The target is a PepSY domain-containing protein from Alicyclobacillus.

Target sequence: MNSSVQVSREALRAAFLASREAYTKKLQKYAKCSPSEAKKVIESAHPNMKIDNLELRNIRTNLVYMATAENDDNRFLVVIDAGNAKVLLDRPLPTHHERVFAGG

Starting minibinder sequence: PSKEELKAEVEKYRLEVMSKVPPSEKEKAFNIDIIFAGIEKLIDSGKASIEELLEIFEENKEDIEKILNQ

Modelled complex:
Amino acid sequence: MNSSVQVSREALRAAFLASREAYTKKLQKYAKCSPSEAKKVIESAHPNMKIDNLELRNIRTNLVYMATAENDDNRFLVVIDAGNAKVLLDRPLPTHHERVFAGG
Amino acid sequence: PSKEELKAEVEKYRLEVMSKVPPSEKEKAFNIDIIFAGIEKLIDSGKASIEELLEIFEENKEDIEKILNQ
């Protein structure tokens, strides 16, 4: 057997794209902040809200956690830098067909 | 529109917007792509109606234009 095996770059890229969830789990070891730490940051910013769909993403050259936080009145999209736990985005989302509520 | 049609529309808009961002402005591109990734996350979640997703997309366009024009 050869000391190396050549695989097409297209096949490797397709495997990574098709296995995004598995790829993201492999990236977890590079994130200095754990999912639990990211949840705590979100809870501090949005107390008493349900945190939903927390996931680690690679966006361009940065690892981030993305989640929604919501209660009956408000919903937010929150993005956290996985390296230093800084909140990169915290944007209100419409909770009904109306635009974002002023009170929240 | 269907979920797939909305994803295609969002990607078309993303390509248009990114064509206006100079390659050297990496932070601007990153900040814009965070927003697009957020839209895609909401579409893929299946928890929002197509009407809510259209509203979110239109509101996010305003924020994207602000970043683009900084």

All structures and binding effects described here are predicted by computation, and none has been measured.

## Variant 1: position 40

In the binder's second helix, p.Glu40Asp is predicted to improve binding over the starting design. Glu40 has no stable partner, whereas Asp40 forms salt bridges with target Arg20 and Arg57. The charge is the same, so the shorter side chain probably positions it better. Binder Glu52 also gains a salt bridge to target Arg75. This variant becomes the current lead.

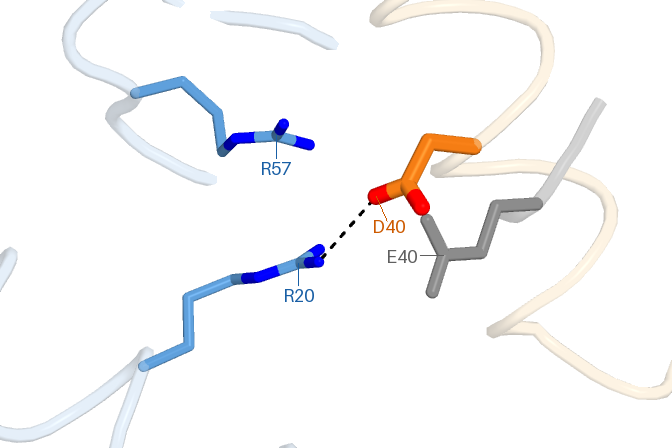
The p.Glu40Asp site, with the old side chain in gray, the new one in orange and target Arg20 and Arg57 in blue. Dashes in these pictures mark polar contacts in a single prediction; the text counts only contacts that most of the models share.

## Variant 2: positions 3, 26 and 33

Spanning the first two helices, p.Lys3Tyr + p.Lys26Ser + p.Asp33Gln is predicted to impair binding severely. In the current lead, Lys3 lies near the like-charged target Arg13, Lys26 has no lasting contact, and Asp33 pairs with target Arg60. The variant cannot be placed reliably on the target, so contacts cannot identify the cause. It is dropped.

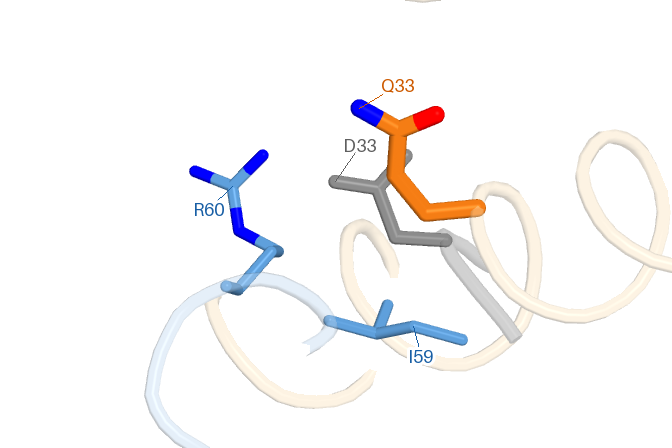
The p.Asp33Gln site beside target Ile59 and Arg60.

## Variant 3: positions 38, 40 and 41

The second-helix combination p.Gly38Ala + p.Asp40Glu + p.Lys41Val is predicted to impair binding greatly and is discarded. No dependable binding arrangement emerges. Reversing the Asp40 gain may contribute, as may losing Lys41, which forms a salt bridge with target Glu55, hydrogen-bonds to the target's Asn53 backbone and rests against its Met66 and Ala67.

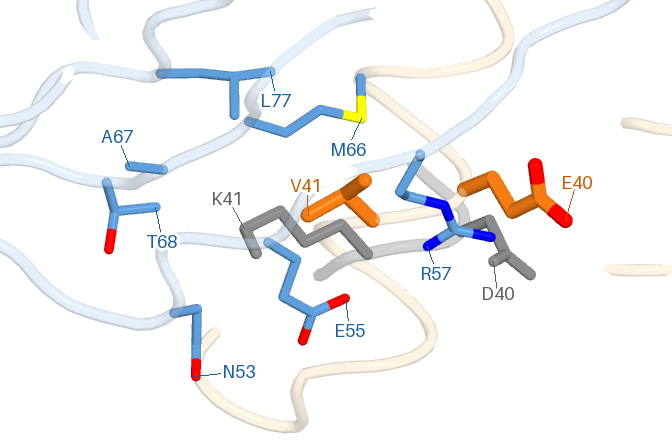
The p.Lys41Val and p.Asp40Glu sites with target residues including Glu55, Arg57 and Met66.

## Variant 4: position 38

On its own, p.Gly38Ala is predicted to impair binding sharply. Gly38 only grazes target Met66 and Leu77. The added methyl meets Leu77, but binder Lys41 loses target Ala67, and binder Glu59 and Asn60 lose hydrogen bonds to target Arg91. One new contact apparently disturbs others, and glycine stays.

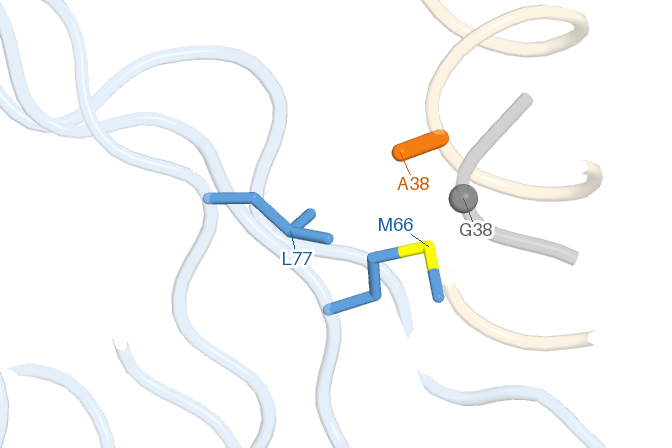
The p.Gly38Ala site facing target Met66 and Leu77.

## Variant 5: position 38

At the same position, p.Gly38Tyr is predicted to impair binding and is not kept. The ring reaches target Leu77 and Leu93, but the binder shifts, separating its Ile34 from target Leu88 and its Lys41 from target Met66 and Ala67. Tyrosine costs less than alanine, so size alone cannot explain these results.

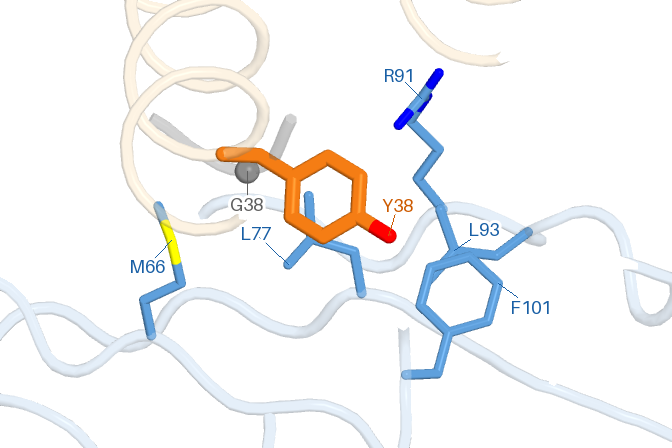
The p.Gly38Tyr site with target residues including Met66, Leu77 and Leu93.

## Variant 6: positions 41 and 52

Pairing the second and third helices, p.Lys41Ser + p.Glu52Thr is predicted to impair binding markedly. Ser41 gives up lysine's network and merely brushes target Glu55 and Arg57. Thr52 loses the salt bridge to target Arg75 and a hydrogen bond to target His96. Both side chains are shorter and uncharged, and either could be responsible. The current lead stands.

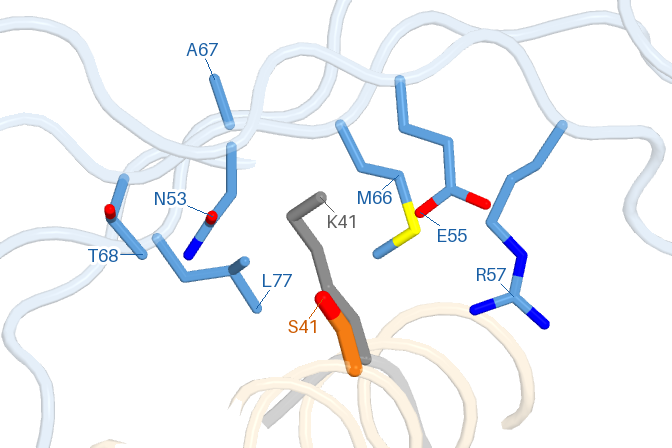
The p.Lys41Ser site near target Asn53, Glu55, Arg57 and Met66.

## Variant 7: position 43

With p.Ile43Val, predicted binding is essentially unchanged. Neither side chain at this second-helix position makes lasting contact with the target, which probably explains why removing a carbon matters so little. Ile43 is retained.

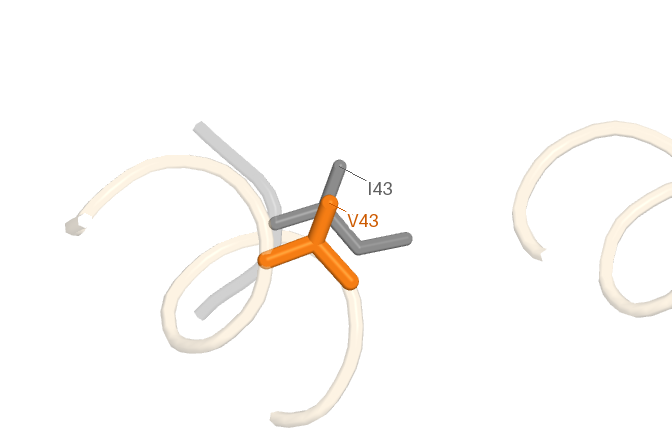
The p.Ile43Val site, with no target residue close enough to draw.

## Variant 8: positions 38, 41 and 60

Together, p.Gly38Ala + p.Lys41Met + p.Asn60Phe are predicted to improve binding, and all enter the current lead. Ala38 nestles against target Met66 and Leu77. Met41 drops lysine's polar bonds but still touches target Met66 and Ala67. On the third helix, Phe60 trades a hydrogen bond to target Arg91 for broader contact across target Leu77, Arg91 and Leu93.

A more hydrophobic face plausibly suits this largely nonpolar part of the target's strands, though no single substitution can take the credit. Ala38 is damaging alone in variant 4, so a substitution that fails by itself can still belong to a favorable combination.

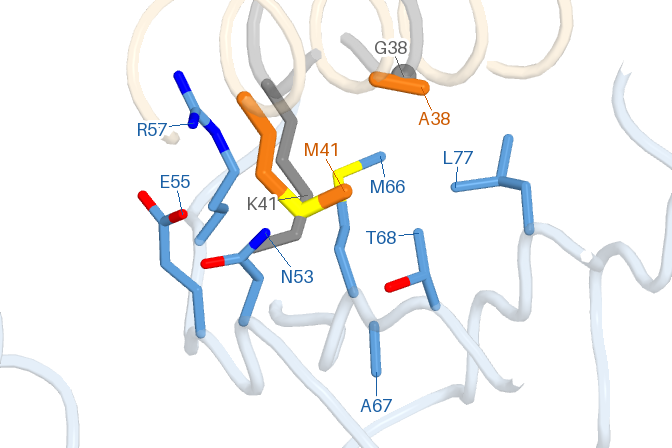
The p.Lys41Met and p.Gly38Ala sites with target residues including Met66, Ala67 and Leu77.

## Variant 9: position 38

The substitution p.Ala38Ser is predicted to leave binding about the same. Serine keeps target Leu77 but loses target Met66, while binder Met41 picks up contact with target Glu55. A small hydroxyl seems tolerable in these surroundings but offers no advantage, so Ala38 remains.

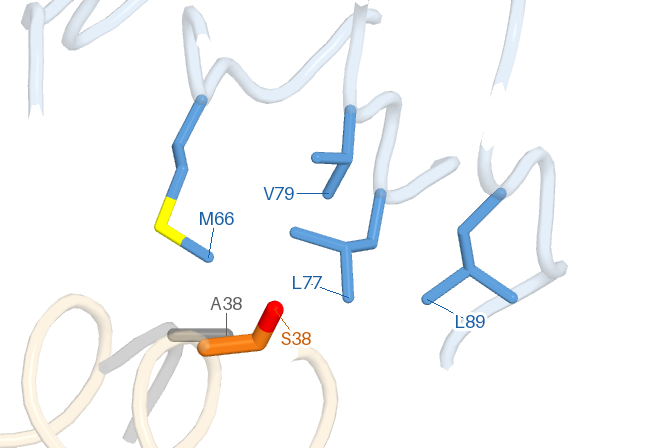
The p.Ala38Ser site among target Met66, Leu77, Val79 and Leu89.

## Variant 10: positions 44 and 59

Replacing two acids through p.Asp44Ala + p.Glu59Phe is predicted to impair binding. On the second helix, Ala44 loses the salt bridge to target Arg20. On the third, Phe59 lies against target Arg91, Pro92 and Pro94 but cannot keep glutamate's salt bridge to Arg91. The extra contact apparently fails to repay the lost charge pairs, and both acids stay.

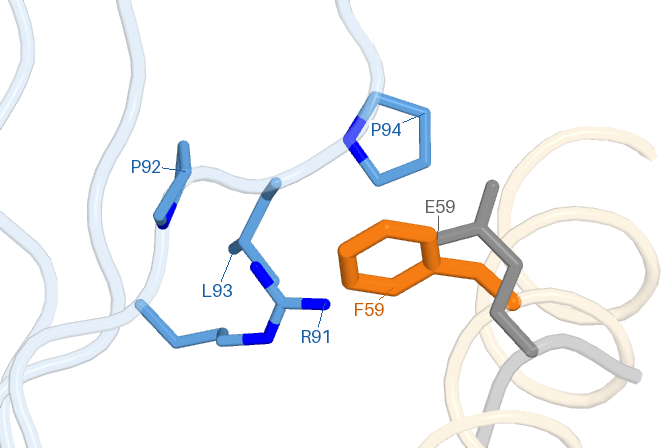
The p.Glu59Phe site along target Arg91, Pro92, Leu93 and Pro94.

## Variant 11: positions 34 and 59

The pair p.Ile34Ser + p.Glu59Ile is predicted to impair binding strongly and is set aside. Ile34, on the second helix, sits against target Val79 and Leu88, whereas small, polar serine only skims that hydrophobic patch. Ile59 keeps target Pro94 but loses the salt bridge to target Arg91. Binder Phe60 also parts from target Leu77 and Arg91, suggesting that the disruption spreads.

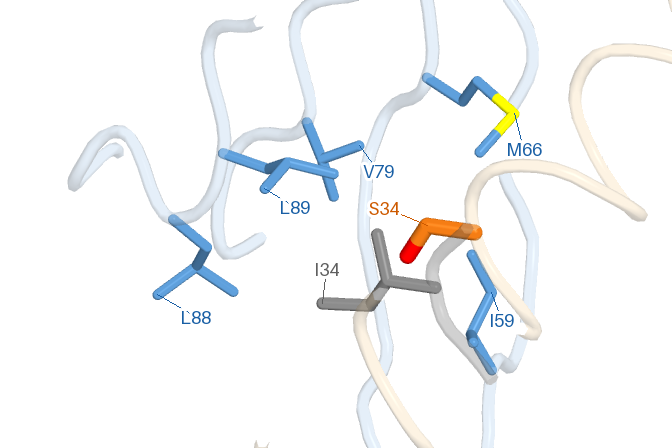
The p.Ile34Ser site with target residues including Val79, Leu88 and Leu89.

## Variant 12: positions 41 and 59

Introducing p.Met41Leu + p.Glu59Lys is predicted to impair binding, so the current lead holds. Leu41 keeps target Met66 and exchanges target Ala67 for Asn53. Lys59 loses target Pro94 and puts a positive charge where glutamate paired with target Arg91. The charge reversal is a plausible cause, but it is not tested alone.

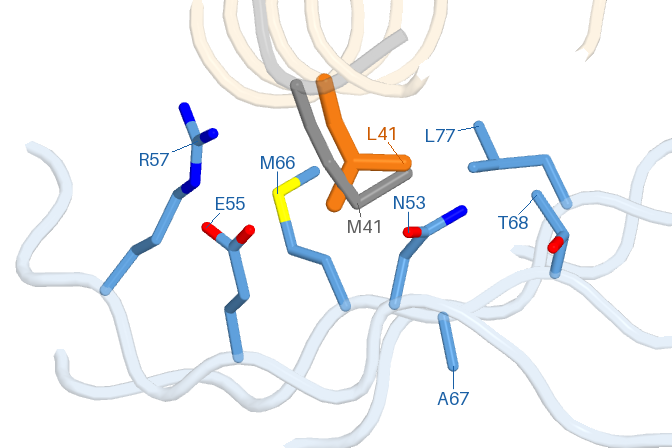
The p.Met41Leu site near target Asn53, Met66 and Ala67.

## Variant 13: positions 33 and 41

Within the second helix, p.Asp33Gln + p.Met41Phe is predicted to improve binding and becomes the current lead. Phe41 keeps methionine's contacts with target Met66 and Ala67 and adds target Asn53, Glu55, Arg57 and Leu77, suggesting that a broad ring covers this surface better. Gln33 gives up the salt bridge to target Arg60 and instead lies along that residue and target Ile59. Binder Asp44 also gains a salt bridge to target Arg57. The predicted benefit belongs to the pair, since neither substitution is isolated.

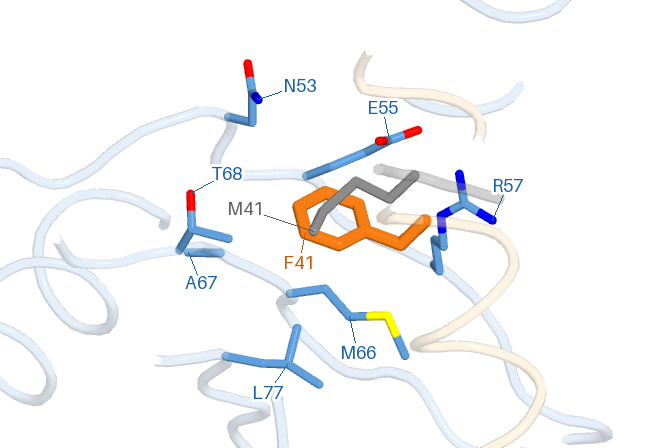
The p.Met41Phe site with target residues including Glu55, Arg57, Met66 and Leu77.

## Variant 14: position 56

For p.Ile56Val, on the third helix, no appreciable change in binding is predicted. Both side chains touch Pro94 in a target loop, so isoleucine's extra carbon appears dispensable. The current lead keeps Ile56.

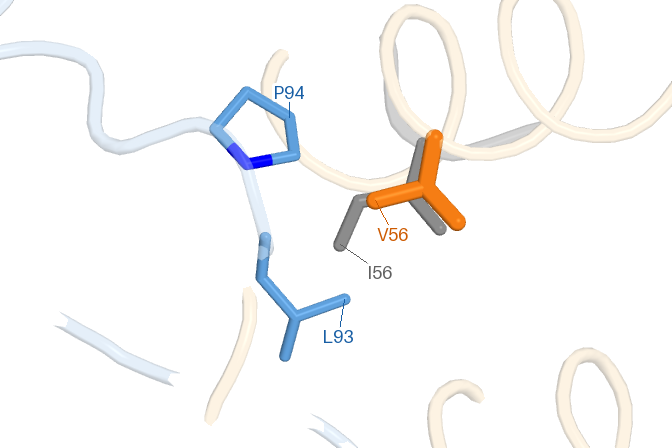
The p.Ile56Val site beside target Leu93 and Pro94.

## Variant 15: positions 33 and 49

Adding two tyrosines with p.Gln33Tyr + p.Ser49Tyr is predicted to impair binding, and neither is kept. Tyr33 gains a hydrogen bond to target Arg60 but loses target Ile59. Binder loop position 49 has no steady partner before or after. Losing Ile59 may matter, though the contacts do not clearly explain the result.

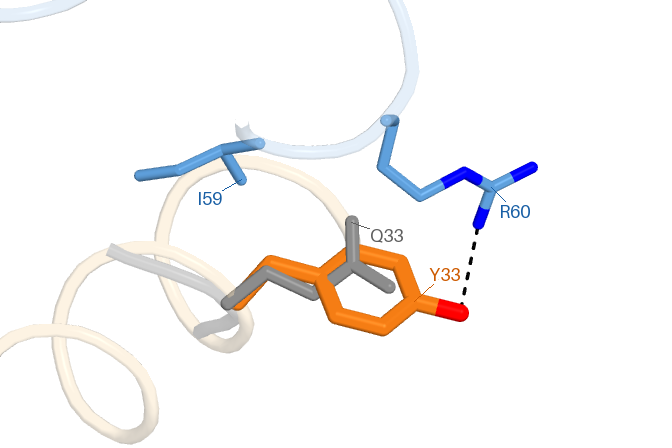
The p.Gln33Tyr site next to target Ile59 and Arg60.

## Variant 16: positions 47, 48 and 51

Across the binder's loop and third helix, p.Lys47Ile + p.Ala48Leu + p.Glu51Phe is predicted to make little difference to binding. Ile47 exchanges a salt bridge to target Asp52 for contact with target Thr68 and a backbone hydrogen bond to target Arg75. Positions 48 and 51 make at most glancing contact before and after. Gains and losses seem to cancel, and the variant is not adopted.

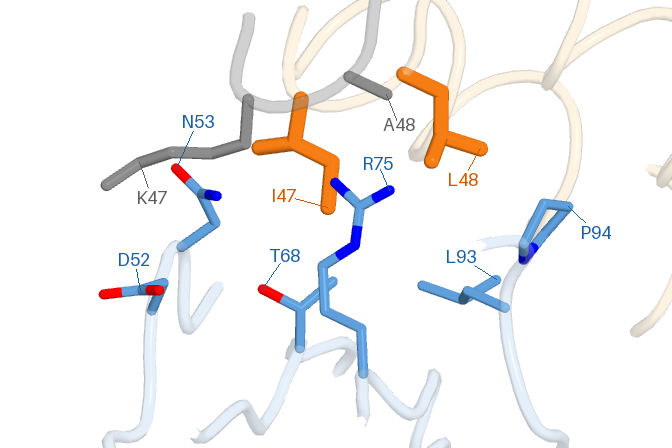
The p.Lys47Ile and p.Ala48Leu sites with target residues including Asp52, Thr68 and Arg75.

## The resulting design

Variant 13 is the best overall and is predicted to bind far better than the start. Relative to that sequence, it carries p.Asp33Gln + p.Gly38Ala + p.Glu40Asp + p.Lys41Phe + p.Asn60Phe.

Final sequence: PSKEELKAEVEKYRLEVMSKVPPSEKEKAFNIQIIFAAIDFLIDSGKASIEELLEIFEEFKEDIEKILNQ

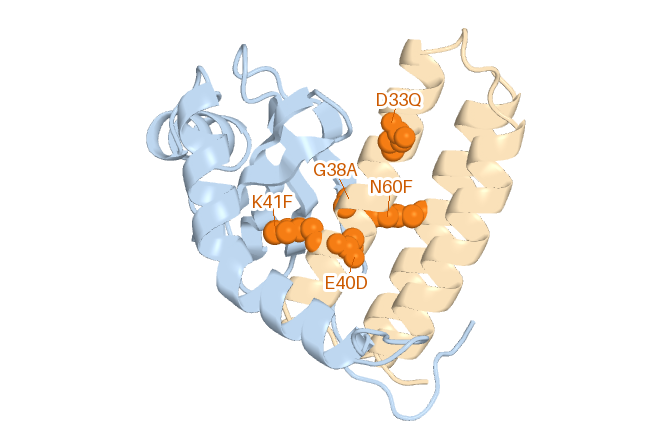
The final complex, with the target in pale blue, the binder in pale orange and side chains that differ from the start as orange spheres.

The predictions favor a hydrophobic binder face over the target's strands. Binder Phe30, Ile34 and Ala37 together cover target Ile59, Met66, Val79, Leu88 and Leu89, while binder Phe41, Leu42 and Phe60 gather around target Leu77. The preferred combination has aromatic rings at binder positions 41 and 60, a small residue at 38 and glutamine at 33.

Around that face, the predictions favor acids opposite the target's arginines: binder Asp44 with Arg57, Glu52 with Arg75, Glu55 with Arg99, and Glu59 and Asp63 with Arg91. Aspartate is preferred to glutamate at binder position 40, although its early salt bridges are not among the final contacts. In the binder, the predictions argue against enlarging Gly38 alone while Lys41 and Asn60 remain. On the evidence of combined substitutions, they also discourage small polar residues at 34 or 41 and removal of the acids at 44, 52 or 59.